Scientist: The target is a bacterial BrnT family toxin: MEFEWDEEKNTANQRKHQISFEEATEVFCYPTHETVDSRLEYGEERFIVIGRNSKMLILTVVYTEREARIRIISARRANKQEERLYYEYCTQTY

The starting binder is a nanobody: EVQLLESGGGEVQPGGSLRLSCAASGFSFSSRTMSWYRQAPGKQREWVSTIGVLGGTFYAESVKGRFTISRDNAKNTLYLQMSSLRAEDTAVYYCAKARTFGAVFHPEEYDYWGQGTLVTVKP

Folding the sequences together gives this model.
């Protein structure tokens, strides 16, 4: 599994959200709640993942799949509604 | 055409062991989260174990220390090694493919399921 991204977007994301794309990859090591963006104008499918990093910060990460690679599009701290959704999904037993 | 085919189920005595396999095809196996679920007669489908793309493994409390999930990406095969089996482990066991890459536990996040393999623990 490899990650990729546009480095200019990574820099801008860090300035705006104080989250690097390197840090955002950590969400895939822990429980997640993911949503498929069902339709984005004939473009590639995008996924919205709510997850955590190693510092227990809840993040919302948008990514897409490029063959066997994950391309990070954006990353930010989850808002309150997204945090509630994360804990609801990732702490329920099924 | 995604296909998941479980095997390895059967009858076993309490305390016994079984290894379940799930042969996968029709998708990039190494890039998807995989899980085992089970369903006992008259009960809801219950999460058993998940293995993520980055190597994380997760287990339901009822099976921790007894079951081990693993994957062989070269053979496109998911495994569940079951040990110290008990009567309450009797169920149909299902292999499931996540839609995404994250470690997800909710059944709605799994888009393809195998037909299941029956495990019966008998006295």
């Amino acid at each position: 599994m490899e990650f990729e991204w546009d480095e200019e977007k990574n820099t801008a994301n860090q300035r705006k959200h104080q989250i690097s794309f390197e840090e955002a990859t950590e969400v895939f090591c822990y429980p997640t709640h993911e949503t498929v963006d069902s339709r984005l104008e004939y473009g590639e499918e995008r996924f919205i993942v709510i997850g955590r990093n190693s510092k227990m910060l809840i993040l919302t990460v948008v990514y897409t799949e490029r063959e066997a690679r994950i391309r990070i599009i954006s990353a930010r701290r989850a808002n309150k509604q997204e945090e509630r959704l994360y804990y609801e999904y990732c702490t329920q037993t099924y | 055409e995604v296909q998941l085919l479980e095997s390895g189920g059967g009858e076993v005595q309490p305390g016994g062991s079984l290894r379940l396999s799930c042969a996968a095809s029709g998708f990039s196996f190494s890039s998807r989260t995989m899980s085992w679920y089970r369903q006992a007669p008259g009960k809801q489908r219950e999460w058993v174990s998940t293995i993520g793309v980055l190597g994380g493994t997760f287990y339901a409390e009822s099976v921790k220390g007894r079951f081990t999930i693993s994957r062989d990406n070269a053979k496109n095969t998911l495994y569940l090694q079951m040990s110290s089996l008990r009567a309450e482990d009797t169920a149909v066991y299902y292999c499931a493919k996540a839609r995404t890459f994250g470690a997800v536990f909710h059944p709605e996040e799994y888009d393809y399921w195998g037909q299941g393999t029956l495990v019966t623990v008998k006295p």

Where do they meet?

Colleague: All structures and binding effects here are computed, not measured. Numbering runs sequentially along each chain, without an antibody scheme. The binder's CDR2 loop covers a largely hydrophobic target patch of Met1, Phe3 and Phe28 through Pro31. CDR3 hydrogen-bonds along target Thr32 to Glu34, and Arg32 in CDR1 forms a salt bridge with target Glu65.

Scientist: Were the binder to carry S30G/F105D, how would it fare against the start?

Colleague: Likely worse. Binder Ser30 has no steady contact, while Phe105 rests against target Pro31. A charged aspartate may suit that nonpolar ring poorly, but the mutant has no reliable pose, and neither mutation is tested alone.

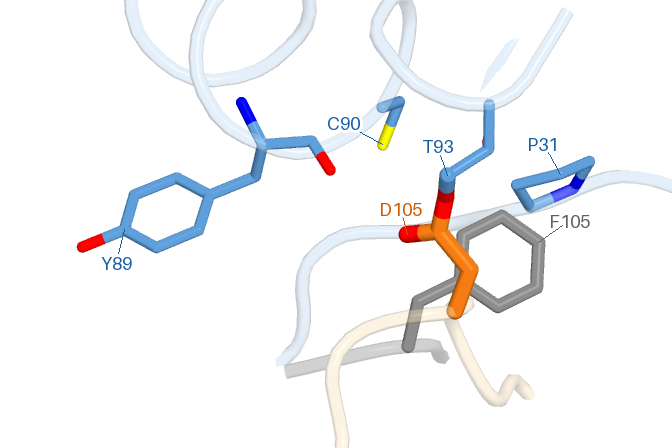
F105D, with the old side chain gray, the new one orange, and target Pro31, Tyr89, Cys90 and Thr93 blue. The close-ups each come from a single predicted structure, whose polar contacts are dashed; a bond that most other predictions lack is treated as absent in the text.

Scientist: Does G56S/F101A make the starting binder stickier?

Colleague: Yes, it is predicted to be far stickier. Binder Gly56 has no lasting contact, whereas serine touches target Cys29 and hydrogen-bonds to its backbone. In CDR3, Ala101 gives up phenylalanine's contacts with target Met1 and Glu65, keeps Phe28, Tyr63 and Ile70, and bonds to Tyr63 through its own backbone. Less bulk may let the loop settle, though either mutation could drive the gain. This becomes the best design so far.

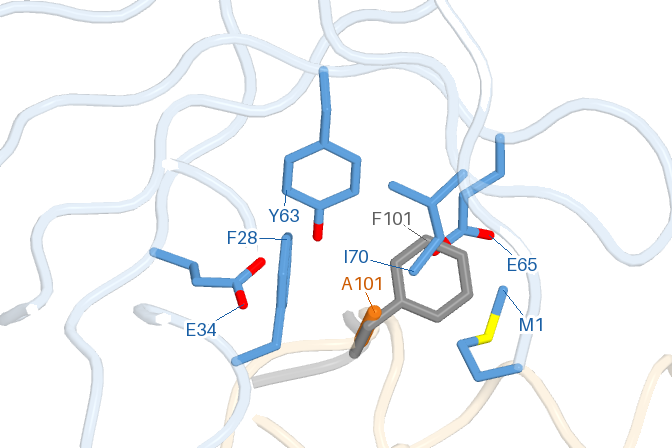
F101A beside target Met1, Phe28, Tyr63, Glu65 and Ile70.

Scientist: On that design, is S56G/F105N affinity-enhancing, reducing or neutral?

Colleague: Strongly affinity-reducing, by prediction. It removes the serine that bonds to target Cys29 and the ring lying against target Pro31 and Thr93. Both losses could matter, but the new contacts are uncertain.

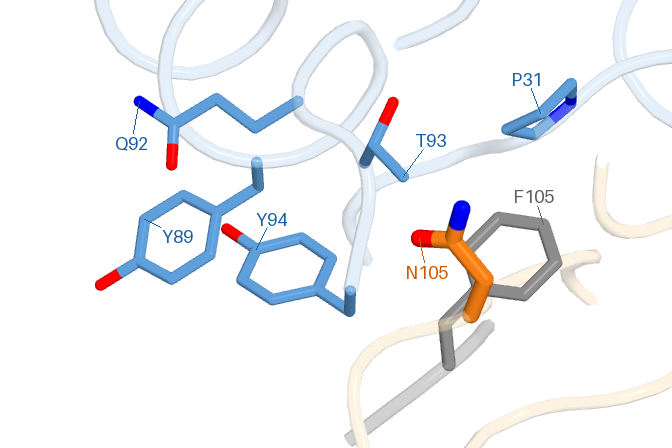
F105N near target Pro31, Tyr89 and Thr93.

Scientist: Is R32H/G102F likely to gain or lose affinity?

Colleague: Likely to lose a great deal. Binder Arg32 pairs with target Glu65, and the backbone of binder Gly102 bonds to target Glu34. A bulky ring may obstruct that close approach, although no dependable pose confirms it.

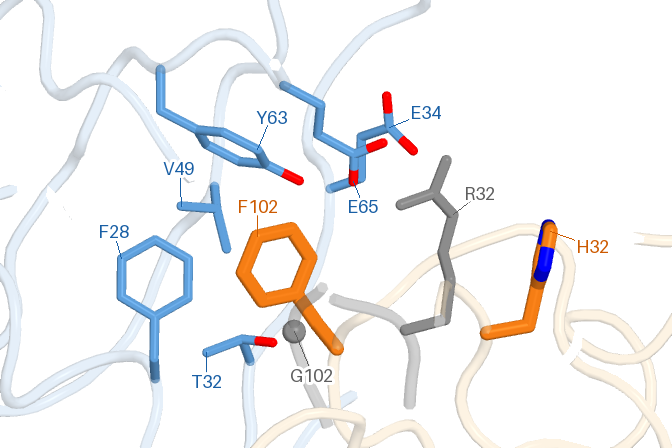
R32H/G102F with target Thr32, Glu34, Tyr63 and Glu65.

Scientist: Is the binder worse after R99G/G102E than the best design so far?

Colleague: Yes, it is expected to bind far worse. Binder Arg99 has no steady target contact, though it might support CDR3's shape. Glutamate at 102 would bring bulk and negative charge near target Glu34. Repulsion is plausible, but the mutant's placement is unresolved.

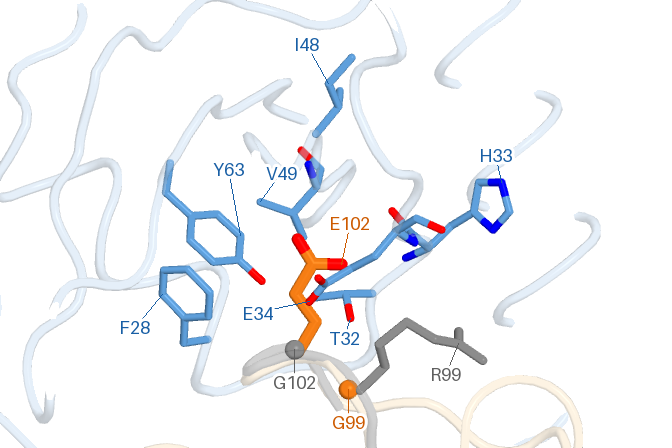
R99G/G102E laid onto the earlier design's pose, near target Thr32, His33 and Glu34.

Scientist: Is binding enhanced by R32Y/L54F?

Colleague: No, predicted binding is greatly diminished. Binder Tyr32 only grazes target Glu65, so the salt bridge goes. Phe54 keeps leucine's contacts with target Met1, Phe3 and Phe28 but trades Cys29 for Ile70. Either change could be responsible, and a new contact between binder His106 and target Thr93 apparently cannot compensate.

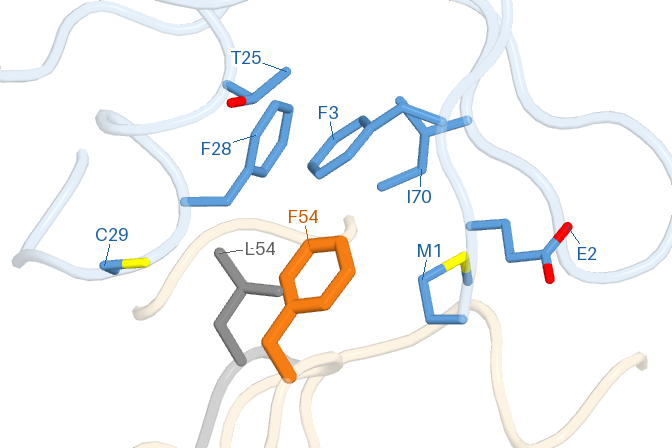
L54F among target Met1, Phe3, Phe28, Cys29 and Ile70.

Scientist: How would a binder carrying V53W fare?

Colleague: Likely far worse than the best design so far. Val53 in CDR2 sits against target Met1, and with tryptophan no convincing pose emerges. The large indole probably needs more room than this spot offers.

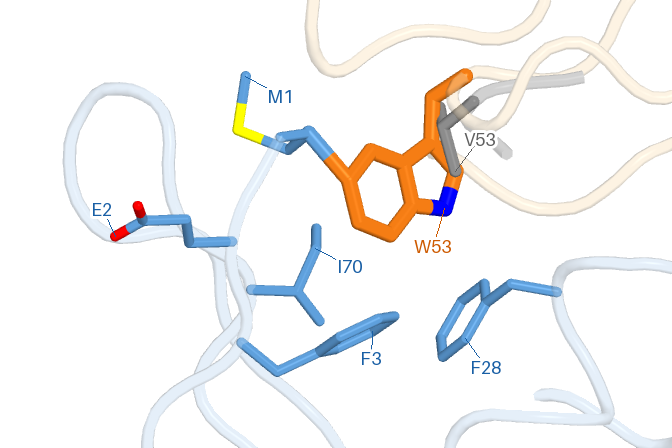
V53W beside target Met1, Phe3 and Phe28.

Scientist: Does S56V/F105L make it stickier?

Colleague: No, it is modelled as less sticky. Binder Val56 still touches target Cys29 but lacks the hydroxyl for the hydrogen bond, and binder Leu54 loses its Cys29 contact. Leu105 keeps target Pro31, exchanges Thr93 for Tyr89 and Cys90, and makes a backbone hydrogen bond to Tyr89. Its CDR3 neighbours gain contacts too, so the losses around Cys29 may outweigh additions elsewhere.

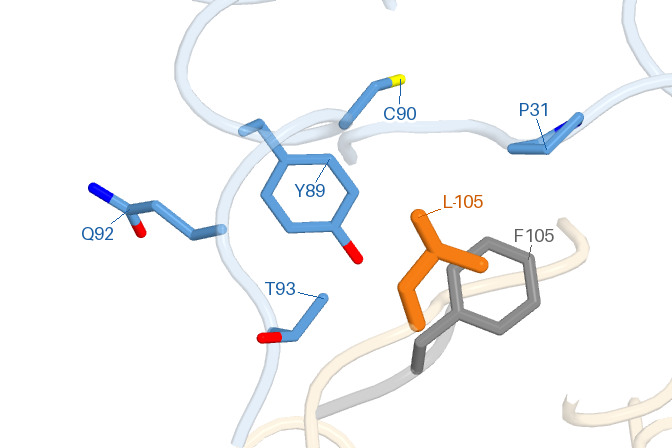
F105L with target Pro31, Tyr89, Cys90 and Thr93.

Scientist: How would you categorise R32H/L54V?

Colleague: As sharply affinity-reducing in the prediction. Histidine is shorter than arginine and mostly neutral, so it may pair poorly with target Glu65. Valine may underfill leucine's place against target Phe3 and Phe28. Without a trustworthy pose, both remain inferences.

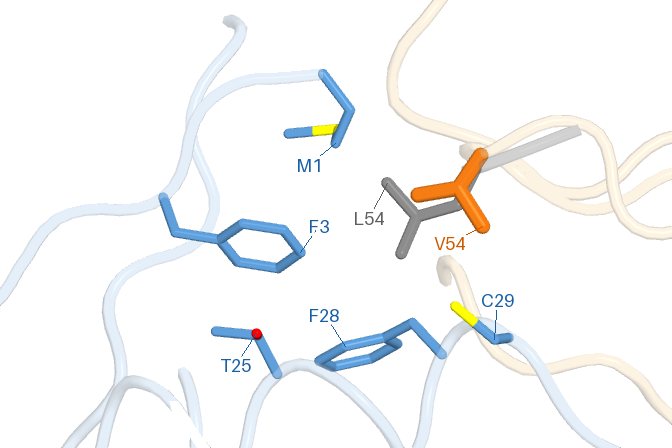
L54V laid onto the earlier design's pose, near target Met1, Phe3, Phe28 and Cys29.

Scientist: Should F58T/F105L gain or lose affinity?

Colleague: It is likely to lose heavily. Binder Phe58 lies against target Tyr30 and Pro31, and binder Phe105 meets the same proline. Aromatic rings stack well on proline, so removing both may be costly, though the resulting arrangement is unclear.

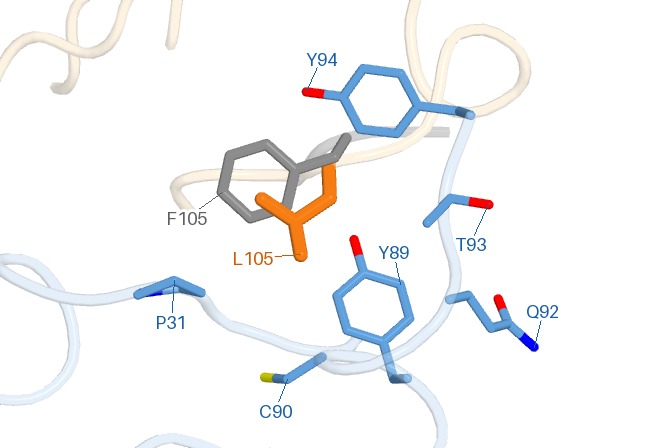
F105L near target Pro31, Tyr89, Thr93 and Tyr94.

Scientist: Is it a worse binder after F58N alone?

Colleague: Yes, far worse by prediction. The mutant cannot be placed with confidence, but this isolates binder position 58. A small polar side chain probably cannot replace the ring against target Tyr30 and Pro31, which also fits the threonine result.

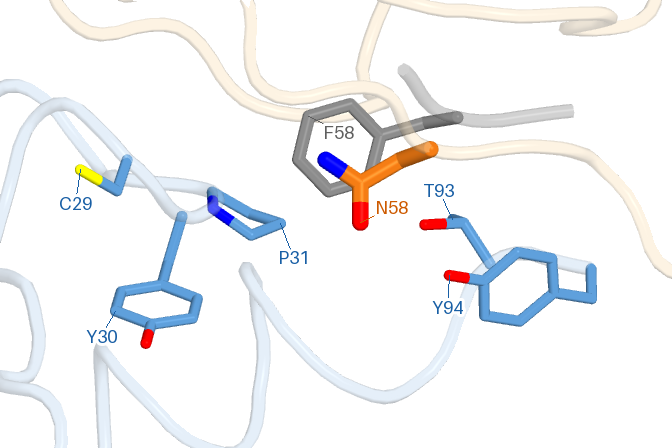
F58N beside target Cys29, Tyr30 and Pro31.

Scientist: Does S28W enhance binding?

Colleague: Yes, computed binding is enhanced. Ser28 in CDR1 hardly reaches target Glu67 and Ala68, whereas tryptophan lies against both, presumably covering more of that loop. The backbone of binder Phe105 also gains a hydrogen bond to target Tyr89. S28W joins G56S/F101A in the best design so far.

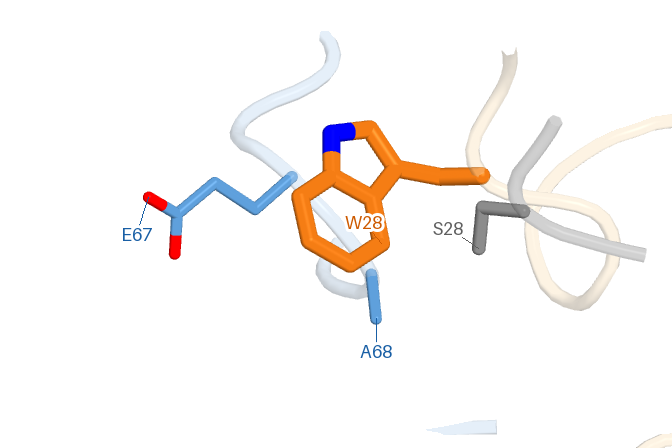
S28W with target Glu67 and Ala68.

Scientist: Were that design to carry T100G/A103I, how would it fare?

Colleague: Likely far better. Binder Ile103 keeps alanine's backbone hydrogen bonds with target Thr32 and adds packing against Cys29, Tyr30 and Pro31. Gly100 gives up threonine's hydrogen bond to target Glu34 and only brushes the surface. Added hydrophobic contact, a freer backbone, or both could explain the gain. Both mutations carry forward.

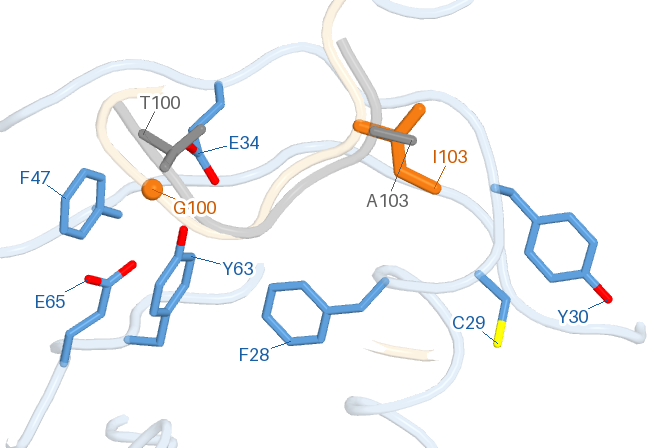
T100G/A103I with target Cys29, Tyr30, Glu34 and Phe47.

Scientist: Does adding L54F/F105Y make it stickier?

Colleague: No, it is predicted to be less sticky. Binder Phe54 retains leucine's partners and adds target Thr25, while Tyr105 keeps target Pro31 and swaps Tyr94 for Thr93. These contacts do not readily explain the decline.

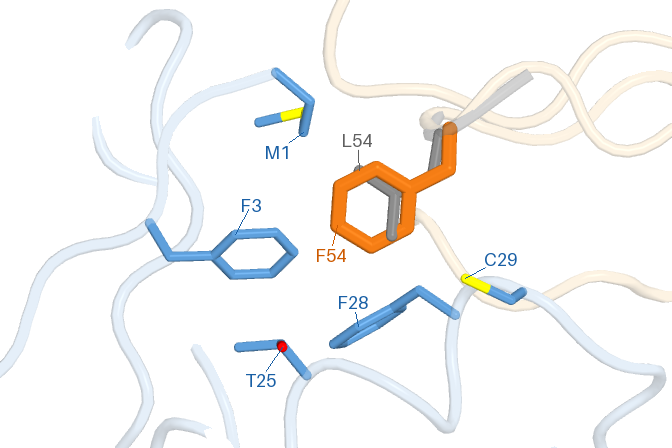
L54F among target Met1, Phe3, Thr25, Phe28 and Cys29.

Scientist: Which category does W28S/I103V fall into?

Colleague: Affinity-neutral, as modelled. Binder Ser28 loses target Glu67 but still touches Ala68 and hydrogen-bonds to Glu65. Val103 loses target Cys29 while preserving isoleucine's other contacts. New packing, of binder Ser31 on target Glu65 and binder Phe58 on target Tyr94, may help offset the losses. The best design so far keeps Trp28 and Ile103.

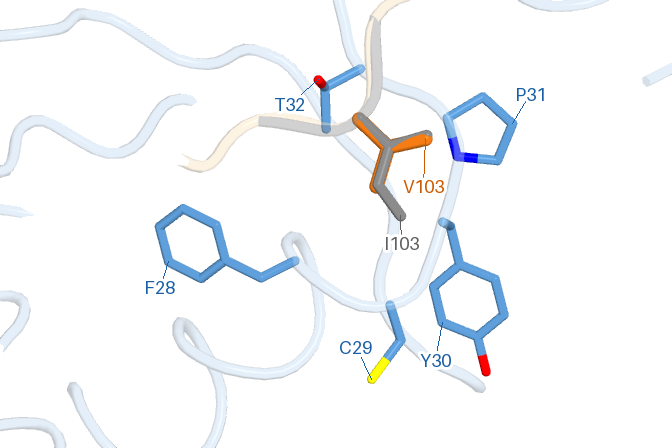
I103V beside target Cys29, Tyr30, Pro31 and Thr32.

Scientist: Is R32I likely to gain or lose affinity?

Colleague: Likely neither; predicted affinity holds. Isoleucine gives up the salt bridge and scarcely meets target Glu65, but binder Ser31 now hydrogen-bonds to that glutamate, and the binder's Gly102 backbone bonds to target Tyr63. The bridge seems replaceable here, which cautions against blaming it alone for the earlier double mutants. R32I is not carried forward.

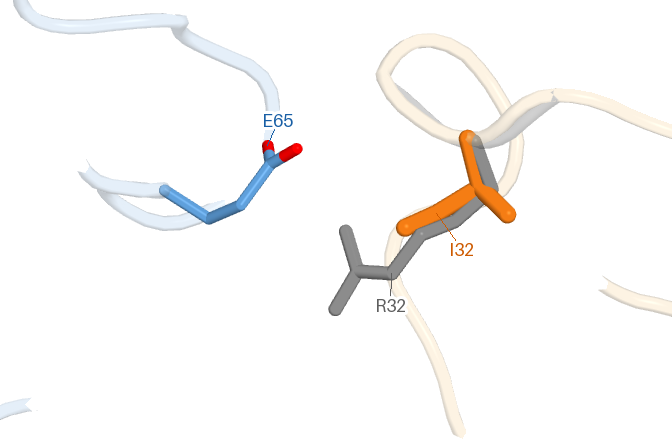
R32I beside target Glu65.

Scientist: Which design is best overall?

Colleague: The one carrying S28W/G56S/T100G/F101A/A103I, predicted to bind far better than the start, with a confidently modelled interface: EVQLLESGGGEVQPGGSLRLSCAASGFWFSSRTMSWYRQAPGKQREWVSTIGVLGSTFYAESVKGRFTISRDNAKNTLYLQMSSLRAEDTAVYYCAKARGAGIVFHPEEYDYWGQGTLVTVKP

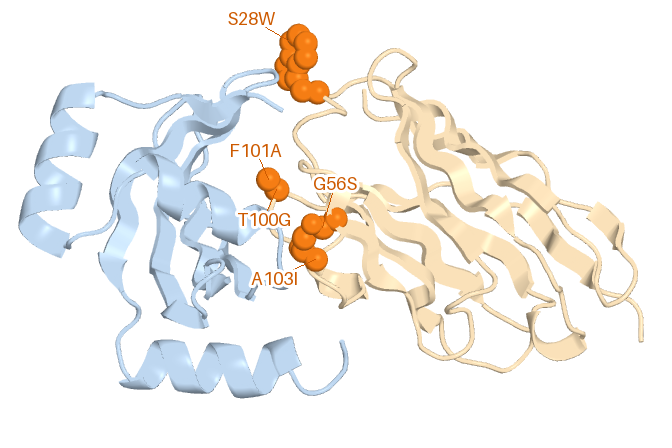
The final complex, with the target pale blue, the binder pale orange and side chains differing from the start as orange spheres.

Scientist: What does this target want from a binder?

Colleague: The predictions favor well-fitted hydrophobic cover over target Met1, Phe3 and Phe28 through Pro31. On the binder, that means modest aliphatic side chains at Val53 and Leu54, an aromatic ring at 58, isoleucine or valine at 103, and probably phenylalanine at 105. They also favor serine at 56, bonding to the backbone of target Cys29, and small residues at 100 to 102, where the CDR3 backbone approaches target Tyr63 and Glu34. Tryptophan at binder position 28 can help, but both 28 and 32 allow alternatives.

They argue most directly against great bulk at binder position 53 and a small polar residue at 58. Large side chains at 102, phenylalanine at 54, small polar residues at 105 and loss of the hydroxyl at 56 also look best avoided, though that evidence comes only from paired mutations.